# Side-chain changes in a minibinder against a DinB family protein

The target is a DinB family protein from a Dehalococcoidia bacterium.

Target sequence: MLDLDTTRRWNDWANWRVFEVLKGTDGEPERALAAFQHILETEVTWLRRIVGHPEPNLPLWGEVSMGSCGVWLNESRELIAGLSDADLDRSISYRNSKGDSFTDSVGEVLGHTFLHSSQYRGEAAGLLAAAGHTVPDLDLIFWKRMRAAE

Starting binder sequence: GYKYLILDLDEEELKILKEGDKEKILEKLMEKVKEQSKKMKINLSEENIEKIKEKLKKEIEKMAEKVKEDSDLAAFLVQVDDNGEVKRVRGYAN

Predicted structure:
């Protein structure tokens, strides 16, 4: 099983790296920015559900901008930093935007969240590369090795 | 549910924030609130506007302390319900 503390630190680093690239491109192409904002909206939604926020679900079809990405990125970082590893087995109950009710463990929700974020970071990176921009290597194993060598 | 009014600062507005002219930046942000509410078809009462203004004032103070000389991006998000009632204001500055 993946170390969730390591995985959330890697996820945060990877998000900042993509955000830095998008800042350098002034948010272009817009599809890459939209994919990245989708990561952040989804992360914040799940993290809000984990902490019991009364209105966890972010809008699906909001306007995208570098500024809104920054706001969502900061909220995701704040919420992730507040998580306790001892809390992973706790069950959470939530409603999706359609009103359906679900119950899942915190650990399962975080696993889903990080996998979802990795998928859409790949989409954003692909769109940026197709537009001629360089995106750094975001692989978890390379990040972990890089930090061990420091 | 809630909707989010996105208040992106342009280069001039970011300069105003860096200079610490909190009243001038508040005026600019309230113009953006009105523009964004029209775009999202949210009717804002005078009471809604005053409450948004109060929360923005507080968040501007926080962001004025966080913004650096070399910051090049700043924004505010205003969370409102369908009746225009403000729940939260959050800012970002790099």
């Amino acid at each position: 099983m993946l170390d969730l503390d390591t995985t959330r630190r890697w996820n945060d680093w990877a998000n900042w790296r993509v955000f830095e690239v998008l800042k350098g491109t002034d948010g272009e192409p817009e599809r890459a920015l939209a994919a990245f904002q989708h990561i952040l909206e989804t992360e914040v939604t799940w993290l809000r559900r984990i902490v019991g926020h009364p209105e966890p679900n972010l809008p699906l079809w909001g306007e995208v901008s570098m500024g809104s990405c920054g706001v969502w990125l900061n909220e995701s970082r704040e919420l992730i930093a507040g998580l306790s590893d001892a809390d992973l087995d706790r069950s959470i109950s939530y409603r999706n935007s359609k009103g359906d009710s679900f119950t899942d463990s915190v650990g399962e929700v975080l696993g889903h969240t990080f996998l979802h974020s990795s998928q859409y970071r790949g989409e954003a990176a692909g769109l940026l590369a197709a537009a001629g921009h360089t995106v750094p290597d975001l692989d978890l194993i390379f990040w972990k090795r890089m930090r061990a060598a420091e | 549910g809630y909707k989010y009014l996105i208040l992106d600062l342009d280069e001039e507005e970011l300069k105003i924030l860096k200079e610490g002219d909190k009243e001038k930046i508040l005026e600019k942000l309230m113009e953006k609130v009105k523009e964004q509410s029209k775009k999202m078809k949210i009717n804002l009462s005078e009471e809604n506007i005053e409450k948004i203004k109060e929360k923005l004032k507080k968040e501007i103070e926080k962001m004025a302390e966080k913004v650096k000389e070399d910051s090049d991006l700043a924004a505010f998000l205003v969370q409102v319900d369908d009746n225009g009632e403000v729940k939260r204001v959050r800012g970002y500055a790099n």

All structures and effects on binding described here come from computational prediction, not from measurement.

## Round 1: Y92H

Problem: Y92, on the binder's third strand, lies against the target's helical residues F19, G70, V71 and N74. What happens with histidine in its place?

Solution: Predicted binding is weaker, and the starting design remains the running best. The variant cannot be placed reliably on the target. A smaller, more polar ring probably covers this largely nonpolar patch less well.

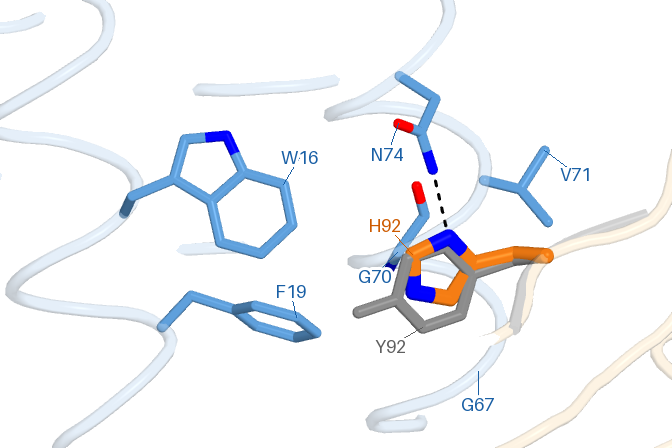
Y92H, with the old side chain in gray, the new one in orange, and target residues including F19, G70, V71 and N74 in blue. In every panel, a dashed line is a polar contact in that particular model; the text goes by what most predictions agree on, which may be fewer bonds.

## Round 2: R90K

Problem: R90, also on the binder's third strand, forms salt bridges with target E75 and E78. How does lysine compare?

Solution: Predicted binding is stronger, so R90K is carried forward. Lysine keeps the E75 bridge and rests against target V71, W72 and E75. That closer fit may outweigh losing the E78 bridge and approaching the target's positively charged R48.

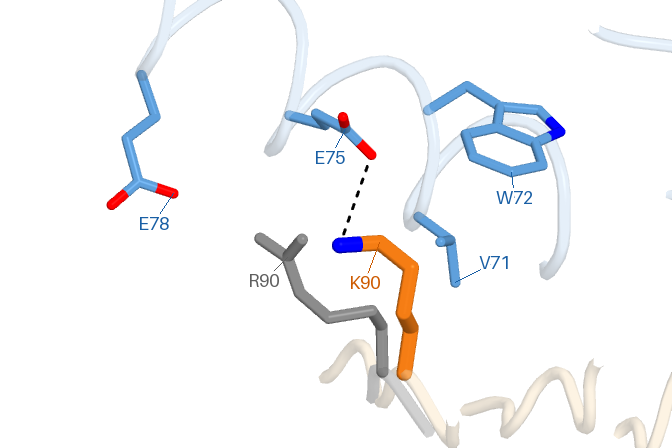
R90K beside target V71, W72, E75 and E78.

## Round 3: A75L

Problem: A75, on the binder's second strand, sits against target G67. What does leucine do here?

Solution: It makes predicted binding far weaker, and alanine stays. No dependable arrangement of the complex emerges. Glycine lets the strand come close to the target helix, and the gap is probably too narrow for leucine.

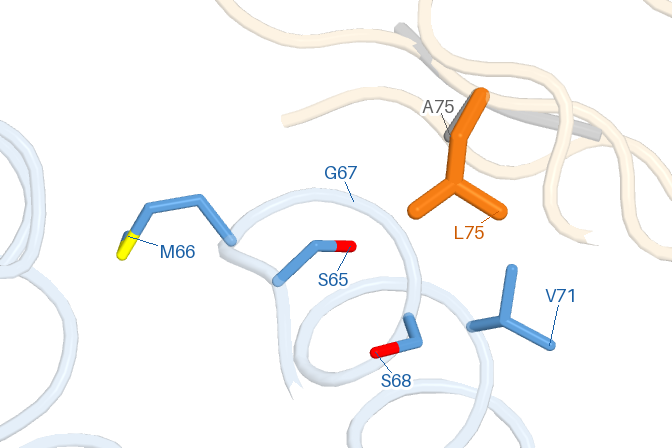
A75L laid onto the earlier design's pose, near target M66, G67, S68 and V71.

## Round 4: L73F

Problem: L73, on the binder's second strand, touches target F19 and M66. What follows when it becomes phenylalanine?

Solution: Stronger predicted binding makes this the running best. F73 meets target F19 and G70, and the binder shifts. Its I6 moves from target E63 to G67 and V71, its D8 trades a hydrogen bond to S65 for contact with G67, and its A75 leaves G67. A flat ring may suit the shallow surface over G70, though the shift itself could also contribute.

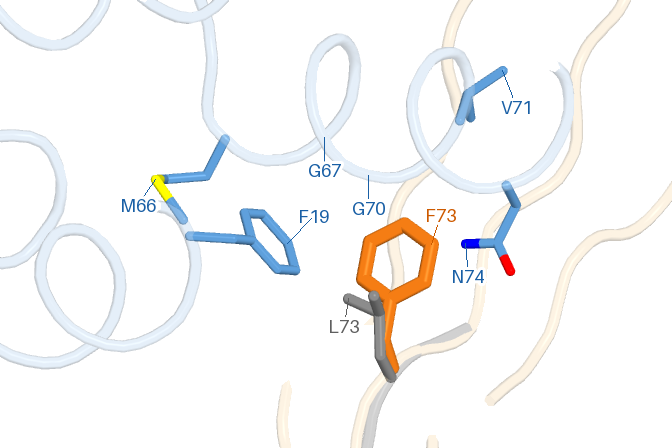
L73F with the old binder laid onto the new pose, near target F19, M66, G67 and G70.

## Round 5: M63A

Problem: M63, in the binder's third helix, has no lasting contact with the target. Does trimming it to alanine matter?

Solution: Predicted binding grows stronger, and the change is kept. A63 makes no lasting contact either. Elsewhere, binder R88 gains a salt bridge to target E75, while binder Y92 loses touch with E75. The effect may be indirect, as contacts at the changed site do not explain it.

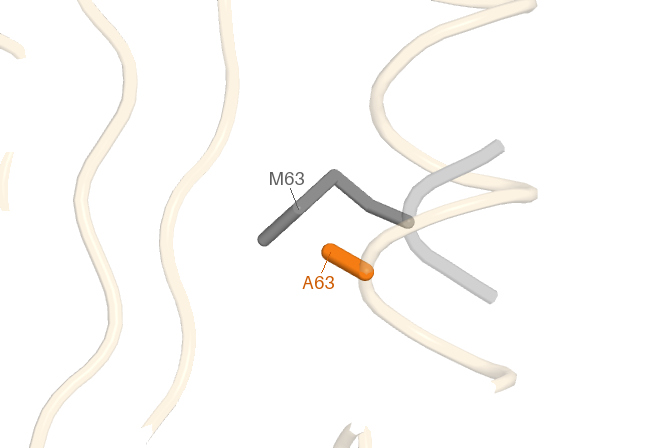
M63A, with no target residue close enough to be drawn.

## Round 6: F73Q

Problem: The binder's F73 rests on target F19 and G70. How does glutamine fare there?

Solution: Predicted binding is far weaker, so F73 stays. The prediction yields no trustworthy placement. A flexible, polar amide probably cannot supply the nonpolar contact with F19 that both leucine and phenylalanine offer.

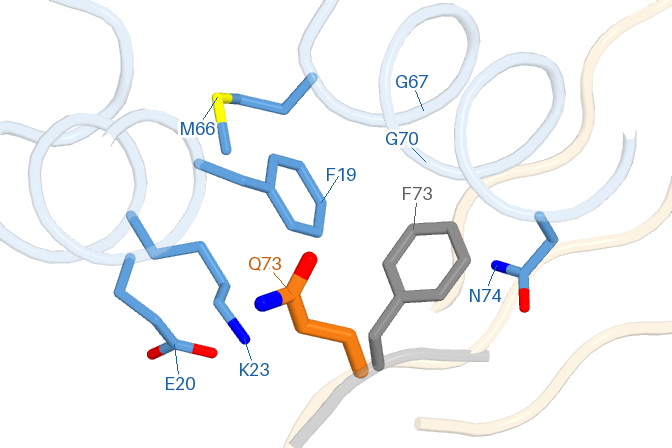
F73Q laid onto the earlier design's pose, near target F19, M66, G67 and G70.

## Round 7: D8E

Problem: D8, on the binder's first strand, touches target G67. What comes of lengthening it to glutamate?

Solution: The result is stronger predicted binding and a new running best. E8 lies against target M66 and G67 and hydrogen-bonds to the G67 backbone, while binder F73 also gains contact with G67. The extra methylene likely brings the carboxylate within reach of that backbone.

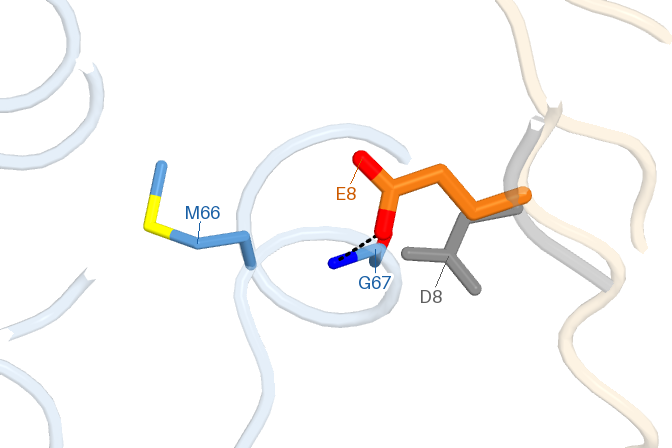
D8E beside target M66 and G67.

## Round 8: Q36V

Problem: Q36, in the binder's second helix, has no regular partner on the target. What is the effect of valine?

Solution: Predicted binding is about the same, and the running best keeps Q36. Valine finds no partner either, which probably explains why the switch from polar to nonpolar matters so little.

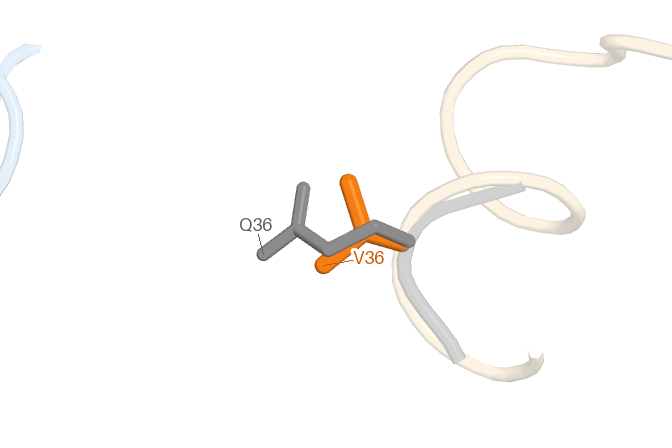
Q36V, with no target residue near enough to show.

## Round 9: N94F

Problem: N94 ends the binder's third strand, touching target W16 and hydrogen-bonding to N74. What if it becomes phenylalanine?

Solution: Predicted binding turns far weaker, and the change is dropped. The ring reaches target W16, F19, G70 and N74, but the hydrogen bond is gone. Broader contact apparently does not make up for that specific polar pairing.

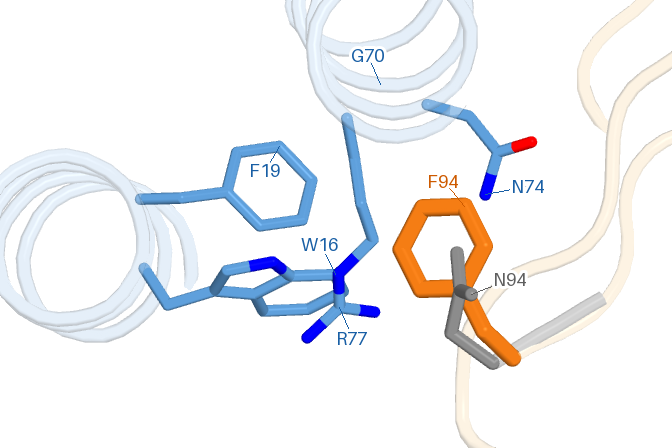
N94F among target W16, F19, G70, N74 and R77.

## Round 10: A75S

Problem: The binder's A75 now only grazes target V71. How does the design respond to serine?

Solution: With far weaker predicted binding, serine is set aside. It just brushes target G67 and V71, so contacts alone say little about the size of the loss. Its hydroxyl may be shielded from water without gaining a partner. Together with A75L, this suggests a site for something both small and nonpolar.

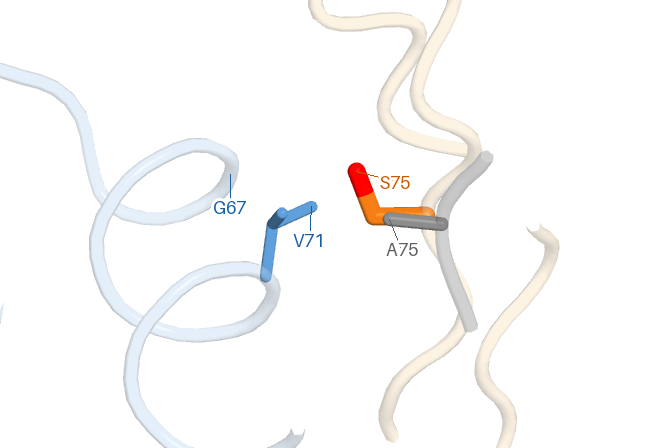
A75S beside target G67 and V71.

## Round 11: I6N

Problem: I6, on the binder's first strand, covers target G67, S68 and V71. What does asparagine do in its place?

Solution: It leaves predicted binding far weaker, and I6 is retained. The binder's position on the target becomes uncertain. The amide is probably a poor substitute for a branched hydrocarbon against V71.

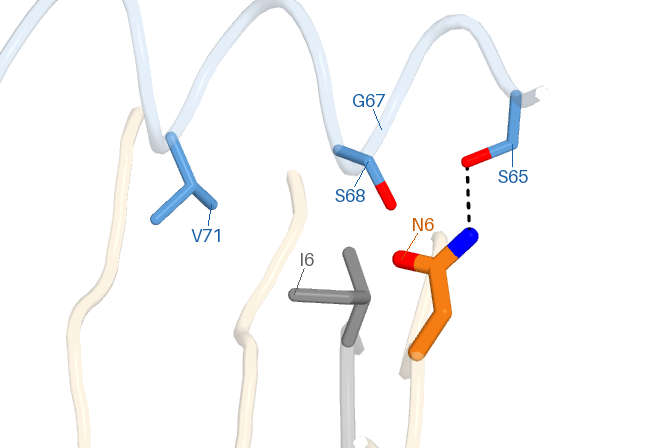
I6N near target S65, G67, S68 and V71.

## Round 12: N94D

Problem: The binder's N94 contacts target W16 and shares a hydrogen bond with N74. How does aspartate, similar in shape but charged, compare?

Solution: Predicted binding is far weaker, so asparagine remains. D94 still touches W16 but loses the hydrogen bond, and binder D72 now sits near the like-charged target E20. Both replacements at position 94 lose the bond to N74, which suggests that the amide matters. Here, repulsion may add to the cost.

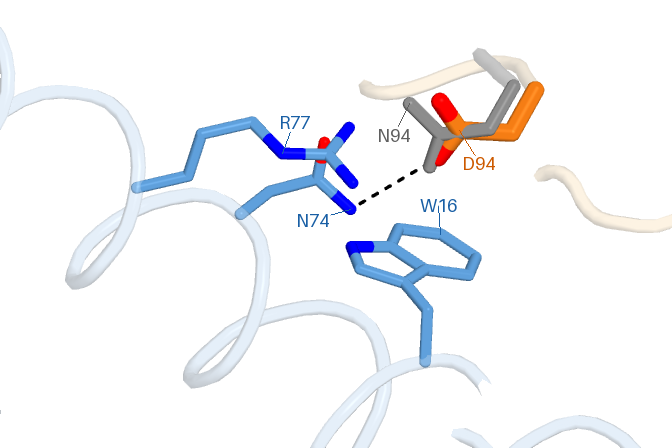
N94D beside target W16, N74 and R77.

## Round 13: D72Y

Problem: D72, on the binder's second strand, lies against target K23 and forms a salt bridge with it. What happens with tyrosine?

Solution: Predicted binding becomes stronger, and D72Y joins the running best. Y72 spreads across target W16, F19, E20 and K23, while binder E8 takes up a salt bridge with K23. The ring likely helps by covering a partly aromatic helix face without placing a negative charge near E20.

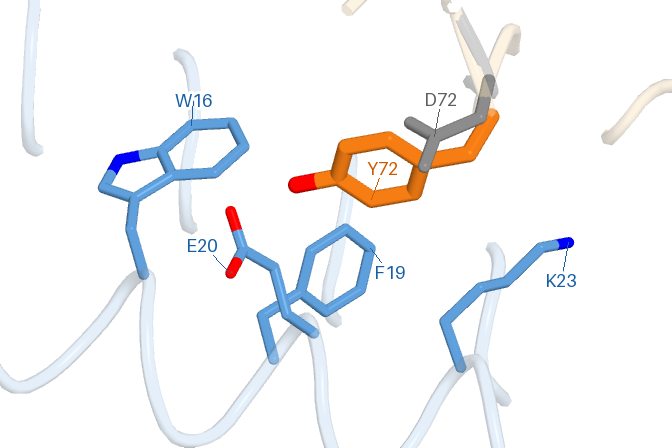
D72Y near target W16, F19, E20 and K23.

## Round 14: Y72K

Problem: The binder's Y72 spans target W16, F19, E20 and K23. How does lysine fare on this surface?

Solution: Lysine gives weaker predicted binding, and Y72 stays. K72 makes only glancing contact with target K23 and forms no salt bridge with E20. Losing the ring's coverage is the likely cause.

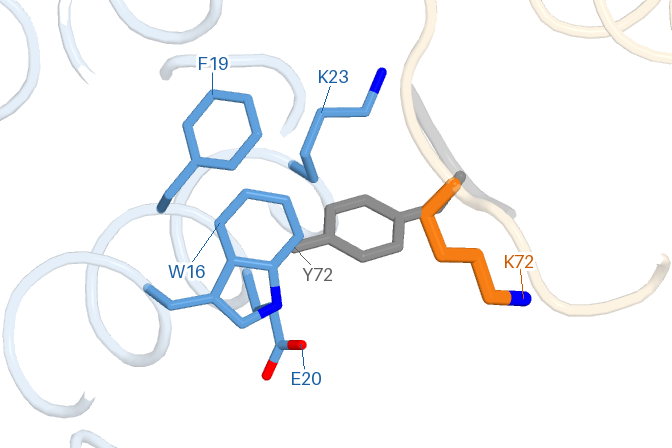
Y72K near target W16, F19, E20 and K23.

## Round 15: I6R

Problem: The binder's I6 sits against target G67 and V71. What results from changing it to arginine?

Solution: Predicted binding is far weaker, and isoleucine is kept. No reliable bound arrangement is found. As with asparagine, polarity probably suits this spot poorly, and arginine's length may also crowd it.

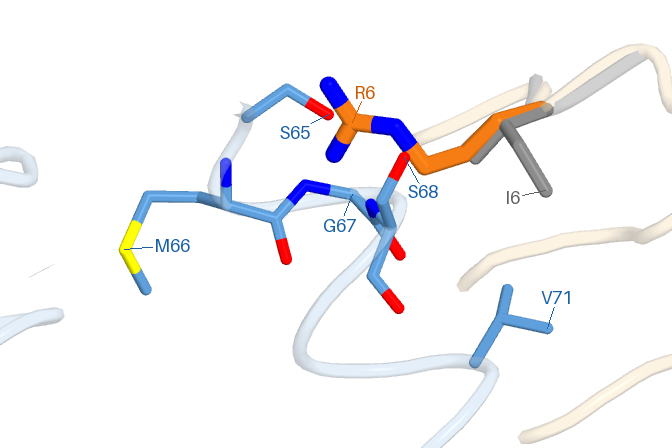
I6R laid onto the earlier design's pose, near target M66, G67, S68 and V71.

## The final design

The overall best design carries R90K + L73F + M63A + D8E + D72Y. Its predicted binding is far stronger than that of the starting design, and its interface is modelled with confidence.

Final sequence: GYKYLILELDEEELKILKEGDKEKILEKLMEKVKEQSKKMKINLSEENIEKIKEKLKKEIEKAAEKVKEDSYFAAFLVQVDDNGEVKRVKGYAN

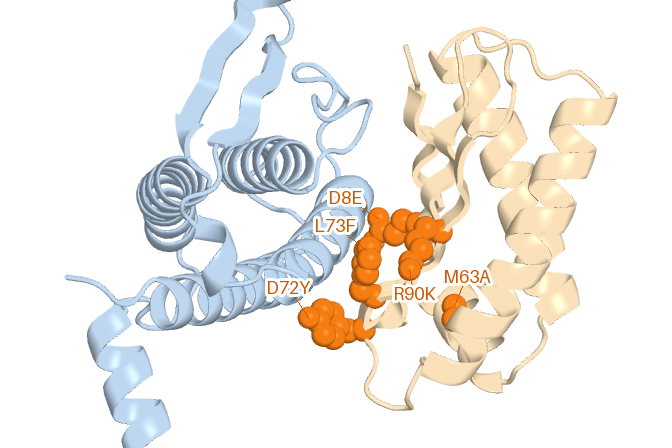
The whole final complex, with the target in pale blue, the binder in pale orange and side chains that differ from the start as orange spheres.

## What does this target want from a binder?

The predictions favor strands that lay nonpolar side chains across the target's helical surface at F19, G67, G70 and V71. Aromatic rings do best at binder positions 72, 73 and 92, with Y72 extending the cover to target W16. Position 6 favors isoleucine over the polar residues tried, and position 75 favors small, nonpolar alanine.

Around this patch, the predictions favor polar side chains with the reach and chemistry to meet a partner. Binder E8 engages the target's G67 backbone and K23, and binder N94 hydrogen-bonds to target N74. Lysine is preferred to arginine at position 90, where it finally pairs with target E78. Away from the interface, alanine is favored at binder position 63, for unclear reasons.

Other modelled contacts are untested by any change: binder Y2 with target E55, Y4 with target R48, L58, P59 and W72, and L77 with target V71, along with salt bridges from binder K39 and R88 to target E63 and E75, respectively.

The predictions argue against polar replacements at binder positions 6, 73 and 75, added bulk at 75, histidine at 92, a charged residue in place of the ring at 72, and giving up the amide at 94.